The chemical problem here is a patch with mixed demands. Lysines and acids sit close together, so a charge that suits one neighbor can offend the next. Between them lie prolines, which offer flat greasy surface, and stretches of exposed backbone that want hydrogen-bonding partners. The target is MppR, an enzyme of enduracididine biosynthesis from Aneurinibacillus, and the binder is a nanobody. Every structure and every outcome described below was computed, and none was measured at the bench.

Target sequence: MANLKGFSLPLSPEGKANLLPPPPWHYSGDFMTIEYRADPDAVIALLPDELEPADDPGAVNLIFADWQSCSENGREITEPYYSQYKEVMFYVGAKYKGKPVCRCVYIWVDKDYAMLRGLVQGFPKKLGEVWMTRPTTVGKAGMRLEPGGIFAGTLSAGGRRLVDAKVTLKEITQNGPTVSDPPLHNSRHLPGIDGTEPAIYELVTFSGTDKEIGPIWYGDAEITLFDSPFDELKALEPKEMLGSYYHSFGYTFAGGKVLEQHKV
Starting nanobody sequence: QVKLEESGGGLVQAGGSLRLSCAASGSISDFDDVGWFRQAPGKEREFVADIMSFSGRTYYADSVKGRFTIYRDNYKNTVYLQMNSLKPEDTAVYYCNAFIGSLGEDYWGQGTQVTVSS

Here is the predicted structure of the unmutated complex.
């Protein structure tokens, strides 16, 4: 015990093997957010008992993010594998004790450290392959942040395509995404080693500090959700497209809080 | 030690207007959101309106949409609730609420009485 060190597994004599350093963690990235309505009953079915349906109960935000992240000392910036990752998130709205909140119900990332960090924060992460169009300022392959600019995102997992998304930018807006805007209310879950009772099953919340957002582009979107024997995304297929947003965003995670234990 | 203090309540005739104020002892930008709840006699406290500190986006209960407006003034460190077209059923004690997600904590003011006469 006294000879093994690290914030996370693997523990090692020098503490260098741990997959995840301690918070605070700093984030900077580009976001492509698509808002739409799914079947309200399908969204409500994803909420734990402690959360009530949102006023717009079928509303969903599908988010593609291209992140750079680092620990407090910033050392990961010069080791880009440990800094750069992409993710795809499905957020739904809910209420907690009458107030609007949001919840991440499905999420994929393309790096192991990002997956572990998400599980600490109550994000139900799985590994996936994420690709995103990048904005650039030169060349014929450069997609500009401008009216008519086209940005796409794809998600595959386990060799299966799960999500195709395309956004066509129209104009700068002052209004960002709605579903993902309220405070996050996720669950942390860890199965028990005997396979019966969960060792951890709790409702959690956190918020970022040092938040910054770049100009917000509004646009139209198209998405396709694919069937899979290992996912339930088709239940959230769009019934009504509401729009899309493209912007940069940055923040710091310095900790969160357990709100209550879920009943088993 | 966050303190929230409400003011601006009072007696008003149906159809009238009032503006409630919530002043914070700390910076309102340190909260994730600041909003208003109300509680009528014999009823549970209910959500009225909320404003997100970072985005500035506002949220309203269906019963007050179109009549109430929440907004903030960062220089005065104050969140306001403008209440128009008031109805007798709006009669309640109105409480300011602020939330800090990293602490999982709600902070409450003492409340201000709003009475709408018919």
């Amino acid at each position: 015990m006294a000879n093994l060190k690290g914030f996370s597994l693997p523990l090692s004599p020098e503490g260098k093997a741990n997959l995840l350093p301690p918070p605070p963690w700093h984030y900077s990235g580009d976001f492509m957010t698509i808002e739409y309505r799914a079947d309200p009953d399908a969204v409500i079915a994803l909420l734990p008992d402690e959360l009530e349906p949102a006023d717009d109960p079928g509303a969903v935000n599908l988010i593609f993010a291209d992140w750079q992240s680092c620990s407090e000392n910033g050392r990961e910036i010069t080791e880009p594998y440990y800094s750069q990752y992409k993710e795809v998130m499905f957020y739904v709205g809910a209420k907690y004790k009458g107030k609007p909140v949001c919840r991440c119900v499905y999420i994929w990332v393309d790096k192991d450290y990002a997956m572990l960090r998400g599980l600490v924060q109550g994000f139900p992460k799985k590994l996936g392959e994420v690709w995103m169009t990048r904005p650039t300022t030169v060349g014929k392959a450069g997609m500009r942040l401008e009216p008519g600019g086209i940005f796409a995102g794809t998600l595959s997992a386990g060799g299966r395509r799960l999500v195709d998304a395309k956004v066509t930018l129209k104009e700068i807006t002052q209004n960002g995404p709605t579903v993902s805007d309220p405070p996050l209310h996720n669950s942390r879950h860890l199965p028990g080693i005997d396979g019966t009772e969960p060792a951890i099953y709790e409702l959690v919340t956190f918020s970022g500090t040092d938040k910054e957002i770049g100009p917000i582009w509004y646009g139209d979107a198209e998405i396709t959700l694919f069937d899979s024997p290992f996912d339930e995304l088709k239940a959230l297929e769009p019934k009504e497209m509401l729009g899309s947003y493209y912007h940069s965003f940055g923040y710091t995670f310095a900790g969160g809080k357990v709100l209550e234990q879920h009943k088993v | 030690q966050v303190k929230l203090e409400e003011s601006g309540g009072g007696l008003v005739q149906a159809g009238g207007s009032l503006r409630l104020s919530c002043a914070a002892s700390g910076s309102i930008s340190d909260f994730d959101d600041v909003g208003w709840f109300r509680q009528a006699p014999g009823k549970e406290r209910e959500f009225v309106a909320d404003i997100m500190s970072f985005s500035g986006r506002t949220y309203y209960a269906d019963s007050v949409k179109g009549r109430f407006t929440i907004y903030r003034d960062n220089y005065k460190n104050t969140v306001y609730l403008q209440m128009n077209s008031l109805k007798p059923e709006d009669t309640a004690v109105y409480y300011c609420n602020a939330f800090i997600g990293s602490l999982g904590e709600d902070y409450w003011g003492q409340g201000t009485q709003v009475t709408v006469s018919s």

Both chains are numbered sequentially as shown. In the starting model, the binder's Asp33 (CDR1) and Asp106 (CDR3) both formed salt bridges with the target's Lys99. CDR2 lay across target residues 176 to 183 and reached Lys211 to Ile213 and Phe249. CDR3 ran past Pro183, Ser207 and Lys257. This was the first baseline.

The first trial made one swap, D33S, in CDR1. With D33S in place, the binder was predicted to underperform the baseline, which therefore stayed as it was. Asp33 had held a salt bridge with the target's Lys99, whereas Ser33 only grazed that lysine. The backbone hydrogen bond from the binder's Ser102 to the target's Ser207 also disappeared. Serine is polar but uncharged, so the likeliest reason is that it could not replace the lost charge pairing.

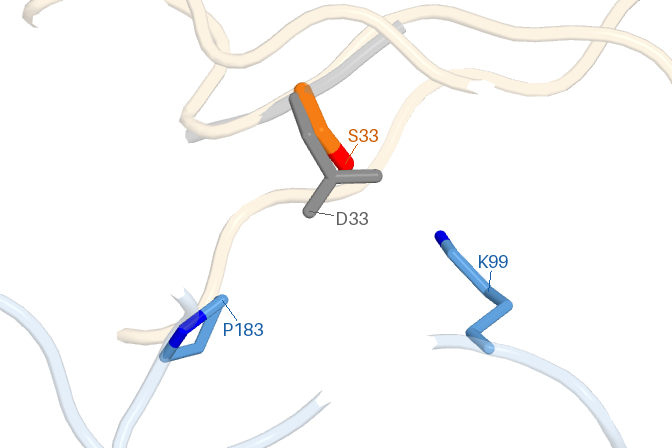
Close-up of D33S beside the target's Lys99 and Pro183, with the old side chain in gray, the new one in orange and the target's residues in blue. These views use one predicted model apiece and draw its polar contacts as dashes; the text counts only contacts that most of the models share.

The second trial combined D33Q in CDR1 with G101Y and G104Y in CDR3. It would seem that the trio left predicted affinity for the target lower, and the baseline did not change. Gln33 made only slight contact with Lys99 and Pro100. The tyrosines did find partners: Tyr101 packed against Lys99, Pro183 and His185 and hydrogen-bonded to the backbone of Pro100, while Tyr104 packed on Tyr96, His185 and Leu259 and hydrogen-bonded to His185. However, the binder shifted on the target, and Asp32 lost its hydrogen bond to Ser207. Two bulky rings in place of glycines may have forced that shift, but the three swaps cannot be judged separately.

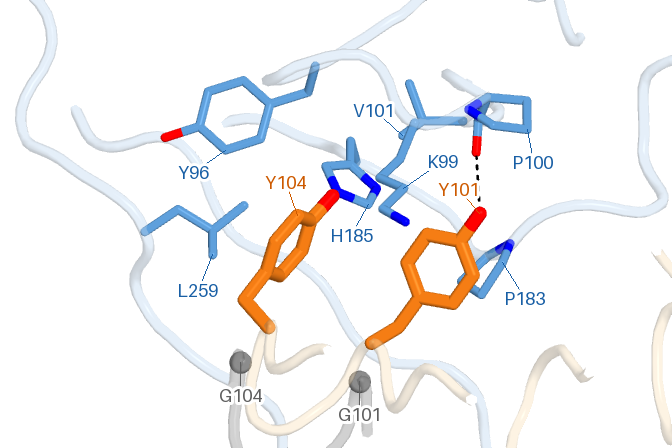
Close-up of G101Y and G104Y with the target's Tyr96, Lys99, Pro100, Val101, Pro183, His185 and Leu259.

The third trial joined R57K in CDR2 to F99G and G104Q in CDR3. Together they probably impaired binding, by the model's estimate, so the baseline was kept. Arg57 had formed a salt bridge with the target's Asp181 and hydrogen-bonded to the backbone of Gly176; Lys57 kept only packing against Thr178. Gly99 gave up the phenylalanine's contact with Pro183. Gln104 gained packing and a hydrogen bond to the backbone of Gly256, but the binder moved again. Glycine has no side chain to cover a proline, which may be part of the cost, though no single swap can be blamed.

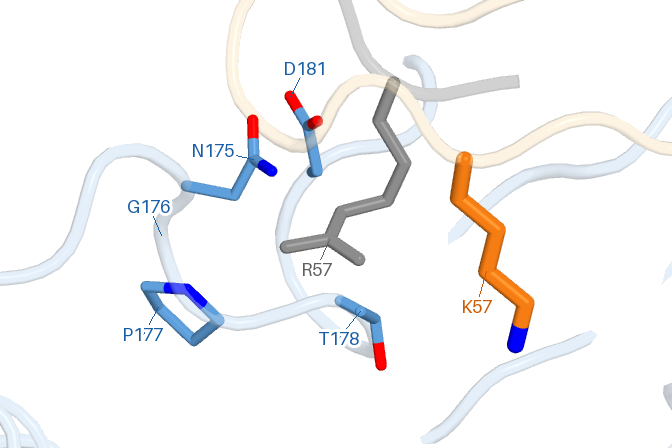
Close-up of R57K with the target's Asn175, Gly176, Pro177, Thr178 and Asp181.

The fourth trial examined G101K alone, in CDR3. Predicted binding to the target was greatly diminished by it, and the baseline stood. Gly101 had lain lightly against Thr205, Phe206, Ser207 and Lys257. Lys101 reached Thr209 and packed there, while neighboring Ser102 lost its backbone hydrogen bond to Ser207. A long, positively charged side chain near the target's Lys257 was plausibly unwelcome, on grounds of both size and charge.

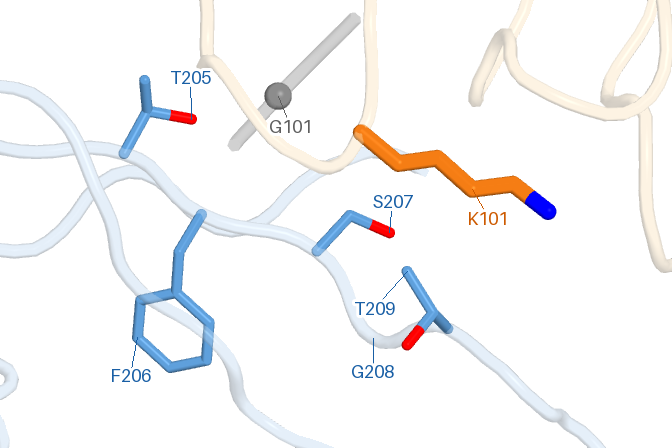
Close-up of G101K with the target's Thr205, Phe206, Ser207, Gly208 and Thr209.

The fifth trial returned to CDR2 with R57N alone. In terms of predicted binding, R57N was an improvement over the baseline, and it was carried forward. The salt bridge between Arg57 and Asp181 was gone, but Asn57 hydrogen-bonded to Asp181 and to the backbone of Pro177. Asn97 gained packing on Lys99 and Phe37 gained packing on Gly98, while Tyr59 lost its hydrogen bond to Asp181. Asparagine is compact and polar, which may suit a spot offering both an acid and exposed backbone. Even so, the contacts alone would not have made this gain obvious.

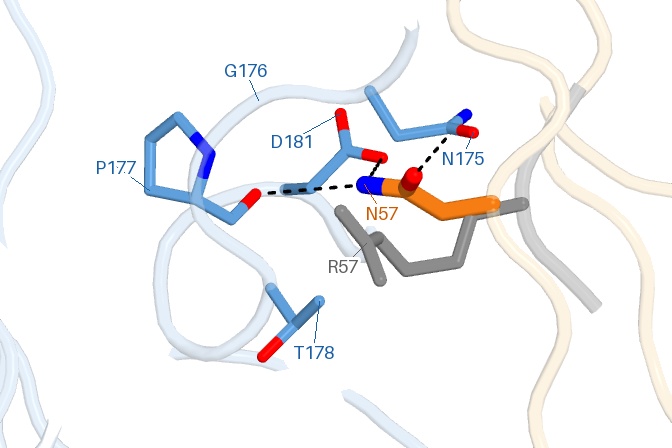
Close-up of R57N with the target's Asn175, Gly176, Pro177, Thr178 and Asp181.

The sixth trial, on the Asn57 baseline, was F54Q in CDR2. The predicted affinity flag for this swap read down, and by a wide margin, so the baseline held. Phe54 had packed against the target's Lys211, Glu212, Ile213 and Phe249; Gln54 kept only Lys211. Asp32 picked up a salt bridge with Lys211, which evidently did not compensate in the model. Glutamine is polar and lacks a ring, so it probably could not replace the greasy contact with Ile213 and Phe249.

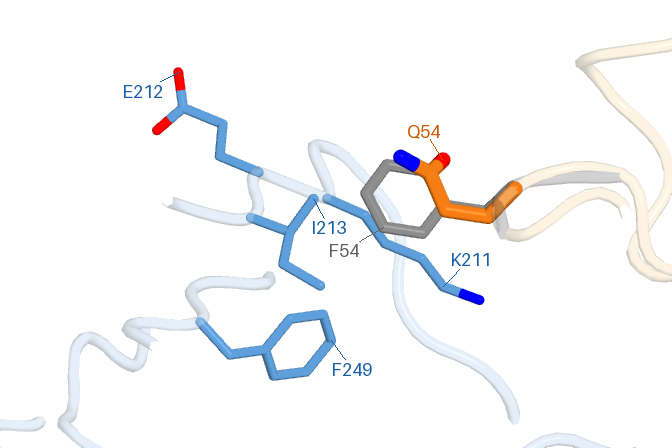
Close-up of F54Q with the target's Lys211, Glu212, Ile213 and Phe249.

The seventh trial was G104E in CDR3. With G104E in place, the binder was predicted to fall far short of the baseline, which was retained. Gly104 had made only light contact with Thr205, Lys257 and Leu259. Glu104 packed on Lys257 and Leu259, yet no salt bridge with that lysine appeared, and Asp106 lost its own with Lys99. Opposite charge near Lys257 was therefore not enough. The bulk of the new side chain, where glycine had none, may have cost more than its contacts returned.

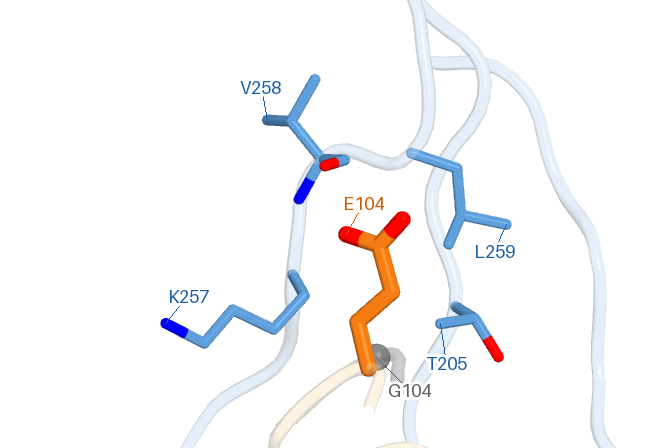
Close-up of G104E with the target's Thr205, Lys257, Val258 and Leu259.

The eighth trial was F99H, also in CDR3. It would seem that F99H left predicted affinity much lower, and the baseline was unchanged. Phe99 had packed against the target's Pro183, but His99 merely brushed Pro183 and Lys99. Nearby, Asn97 lost its packing on Lys99 and Met52 its packing on Asp181. Histidine is also aromatic, but it is smaller and more polar than phenylalanine, which probably made it a poorer cover for a proline.

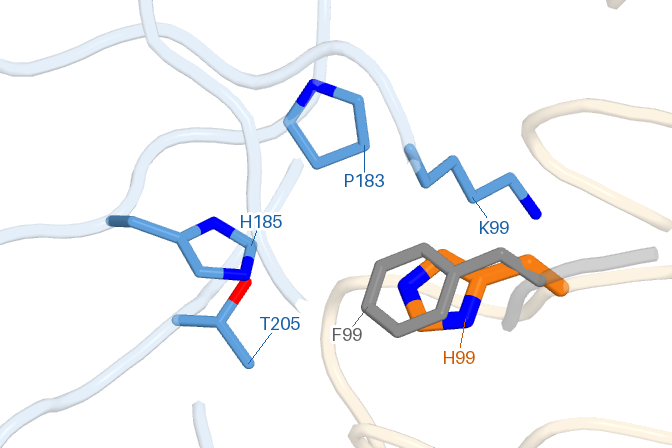
Close-up of F99H with the target's Lys99, Pro183, His185 and Thr205.

The ninth trial went back to CDR1 with D33V. This swap probably impaired binding, according to the prediction, so the baseline remained. Val33 packed on the target's Pro183 but gave up the salt bridge with Lys99. Asp32 gained packing on Ser207 and Asn57 gained packing on Asp181, while Asn97 lost its packing on Lys99. As with serine at this position, valine carries no charge to pair with the lysine, and its greasy contact apparently did not make up for that.

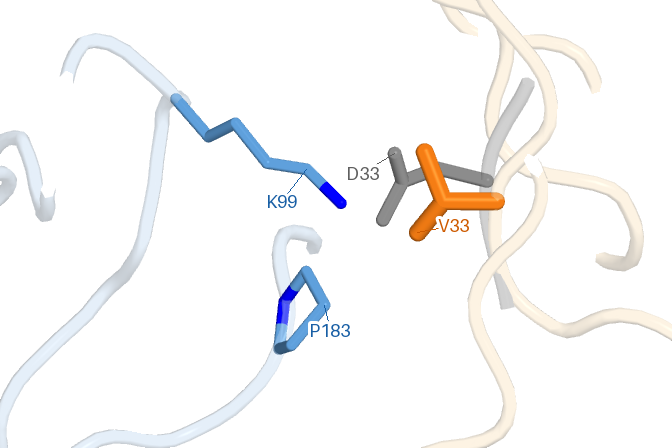
Close-up of D33V with the target's Lys99 and Pro183.

The tenth trial examined Y59S in CDR2. Predicted binding to the target was greatly diminished by it, and the baseline did not move. Tyr59 had packed on Pro100, Thr178 and Pro182 and hydrogen-bonded to the backbone of Thr178. Ser59 retained only packing on Pro100. A new salt bridge between Asp32 and Lys211 did not rescue the design. Serine is much smaller and has no ring, so it likely left the prolines poorly covered.

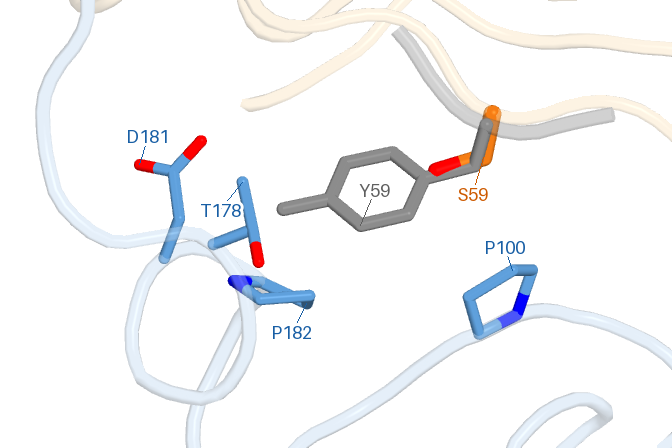
Close-up of Y59S with the target's Pro100, Thr178, Asp181 and Pro182.

The eleventh trial made three swaps in CDR3: I100K, S102T and L103E. In terms of predicted binding, the set was an improvement over the baseline, and all three were carried forward. The contacts do not explain why. Residue 100 had no steady contact with the target before or after, residue 102 stayed lightly against Ser207 and Lys257, and residue 103 did the same against Lys257. Two greasy side chains that were doing little at the interface became charged ones, but which swap mattered was not isolated.

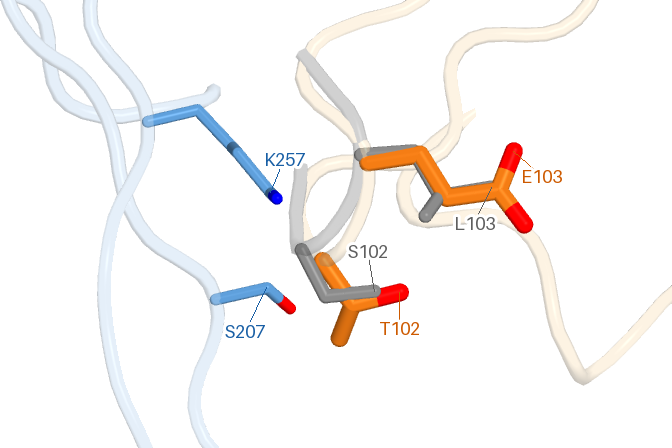
Close-up of S102T and L103E with the target's Ser207 and Lys257.

The twelfth trial, built on that new baseline, combined N97T, T102P and E103D in CDR3. The predicted affinity flag for the trio read down, again by a wide margin, and the baseline was kept. Asn97 had hydrogen-bonded to Lys99 and packed on it; Thr97 had no steady contact, and neither did Pro102 or Asp103. Phe99 also came away from Pro183, and Asp106 lost its salt bridge with Lys99. Tyr59 gained a hydrogen bond to Asp181, and Lys65 a salt bridge with Asp55. Threonine lacks asparagine's amide, which may have cost the Lys99 contact, but the swaps were tested only together.

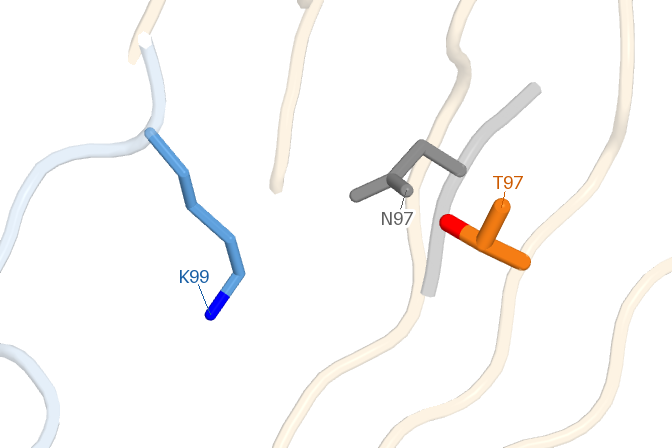
Close-up of N97T with the target's Lys99.

The thirteenth trial put D32M in CDR1 together with F99T and T102S in CDR3. With these in place, the binder was predicted to underperform the baseline badly, so the baseline stood. Met32 packed on Ser207 where Asp32 had hydrogen-bonded to it. Thr99 gained a hydrogen bond to Lys99 but lost the packing on Pro183. Ser102 gained a backbone hydrogen bond to Ser207, along with side-chain hydrogen bonds to the backbone of Ala254 and Gly255. Against this, Asp106 lost its salt bridge with Lys99. Methionine has no charge and cannot replace aspartate's polar contact, a possible factor among several.

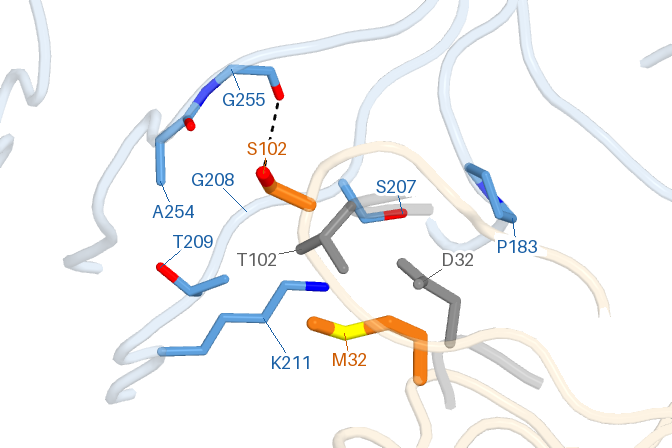
Close-up of D32M and T102S with the target's Pro183, Ser207, Gly208, Thr209, Lys211, Ala254 and Gly255.

The fourteenth trial paired F54Y in CDR2 with E103Y and G104T in CDR3. It would seem that the three together left predicted affinity much lower, and the baseline was not replaced. Tyr54 kept all of Phe54's packing and added a hydrogen bond to the backbone of Ile213. Tyr103 and Lys100 each made a backbone hydrogen bond to Lys257, while Thr104 touched that lysine only lightly. Elsewhere, Asp32 lost its hydrogen bond to Ser207, Asn97 its hydrogen bond to Lys99, and Asn57 its hydrogen bond to the backbone of Pro177. Those losses may outweigh the gains, but their source among the three swaps is unknown.

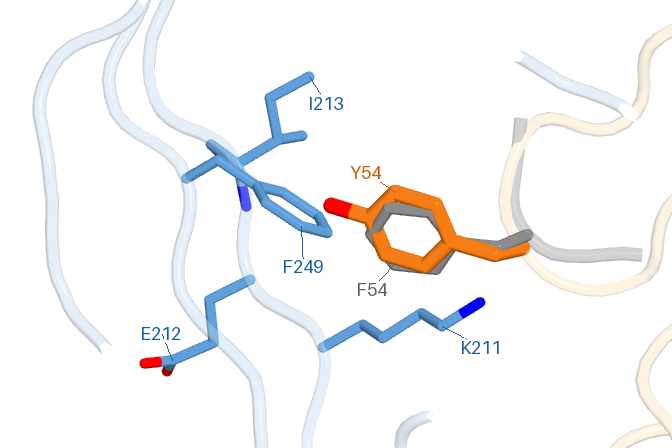
Close-up of F54Y with the target's Lys211, Glu212, Ile213 and Phe249.

The best design overall was the baseline set in the eleventh trial, which carries R57N, I100K, S102T and L103E. It was predicted to bind far better than the starting nanobody.

Final nanobody sequence: QVKLEESGGGLVQAGGSLRLSCAASGSISDFDDVGWFRQAPGKEREFVADIMSFSGNTYYADSVKGRFTIYRDNYKNTVYLQMNSLKPEDTAVYYCNAFKGTEGEDYWGQGTQVTVSS

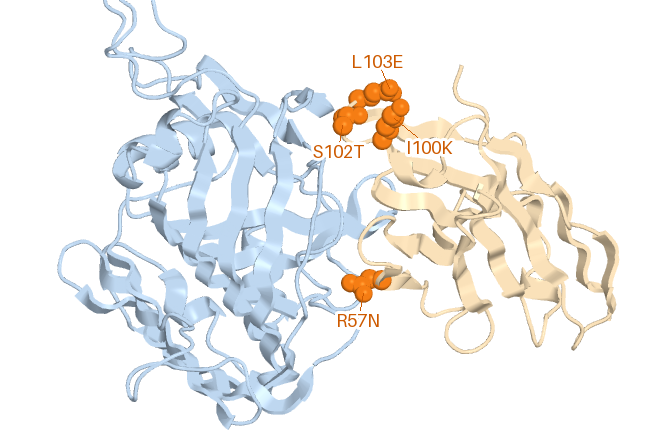
The whole final complex, with the target in pale blue, the binder in pale orange, and the side chains that differ from the start shown as orange spheres.

Taken together, the predictions favor a binder that gives Lys99 a negative partner. Asp33 did this best: serine and valine were each worse alone, and glutamine was worse in company. Asp106 shares the job and is worth protecting. The greasy surfaces want full-sized aromatics: Phe54 over Ile213 and Phe249, Tyr59 over Pro100 and Pro182, and Phe99 over Pro183. Tyrosine at 54 remains unsettled, since it was tried only alongside other swaps.

Position 57 favors a short polar side chain that can reach both Asp181 and the backbone of Pro177. Asn97 and Asp32 look worth keeping for their polar contacts with Lys99 and Ser207, though their replacements were never tested alone. Glycine is the safer choice at 101 and 104: lysine at 101 and glutamate at 104 each did great predicted harm alone, and no combination that filled either position did better. Lysine, threonine and glutamate at 100, 102 and 103 are favored as a set, for reasons the contacts do not show. What to avoid is trading a central contact for a new one at the edge, because added contacts often came with a worse prediction.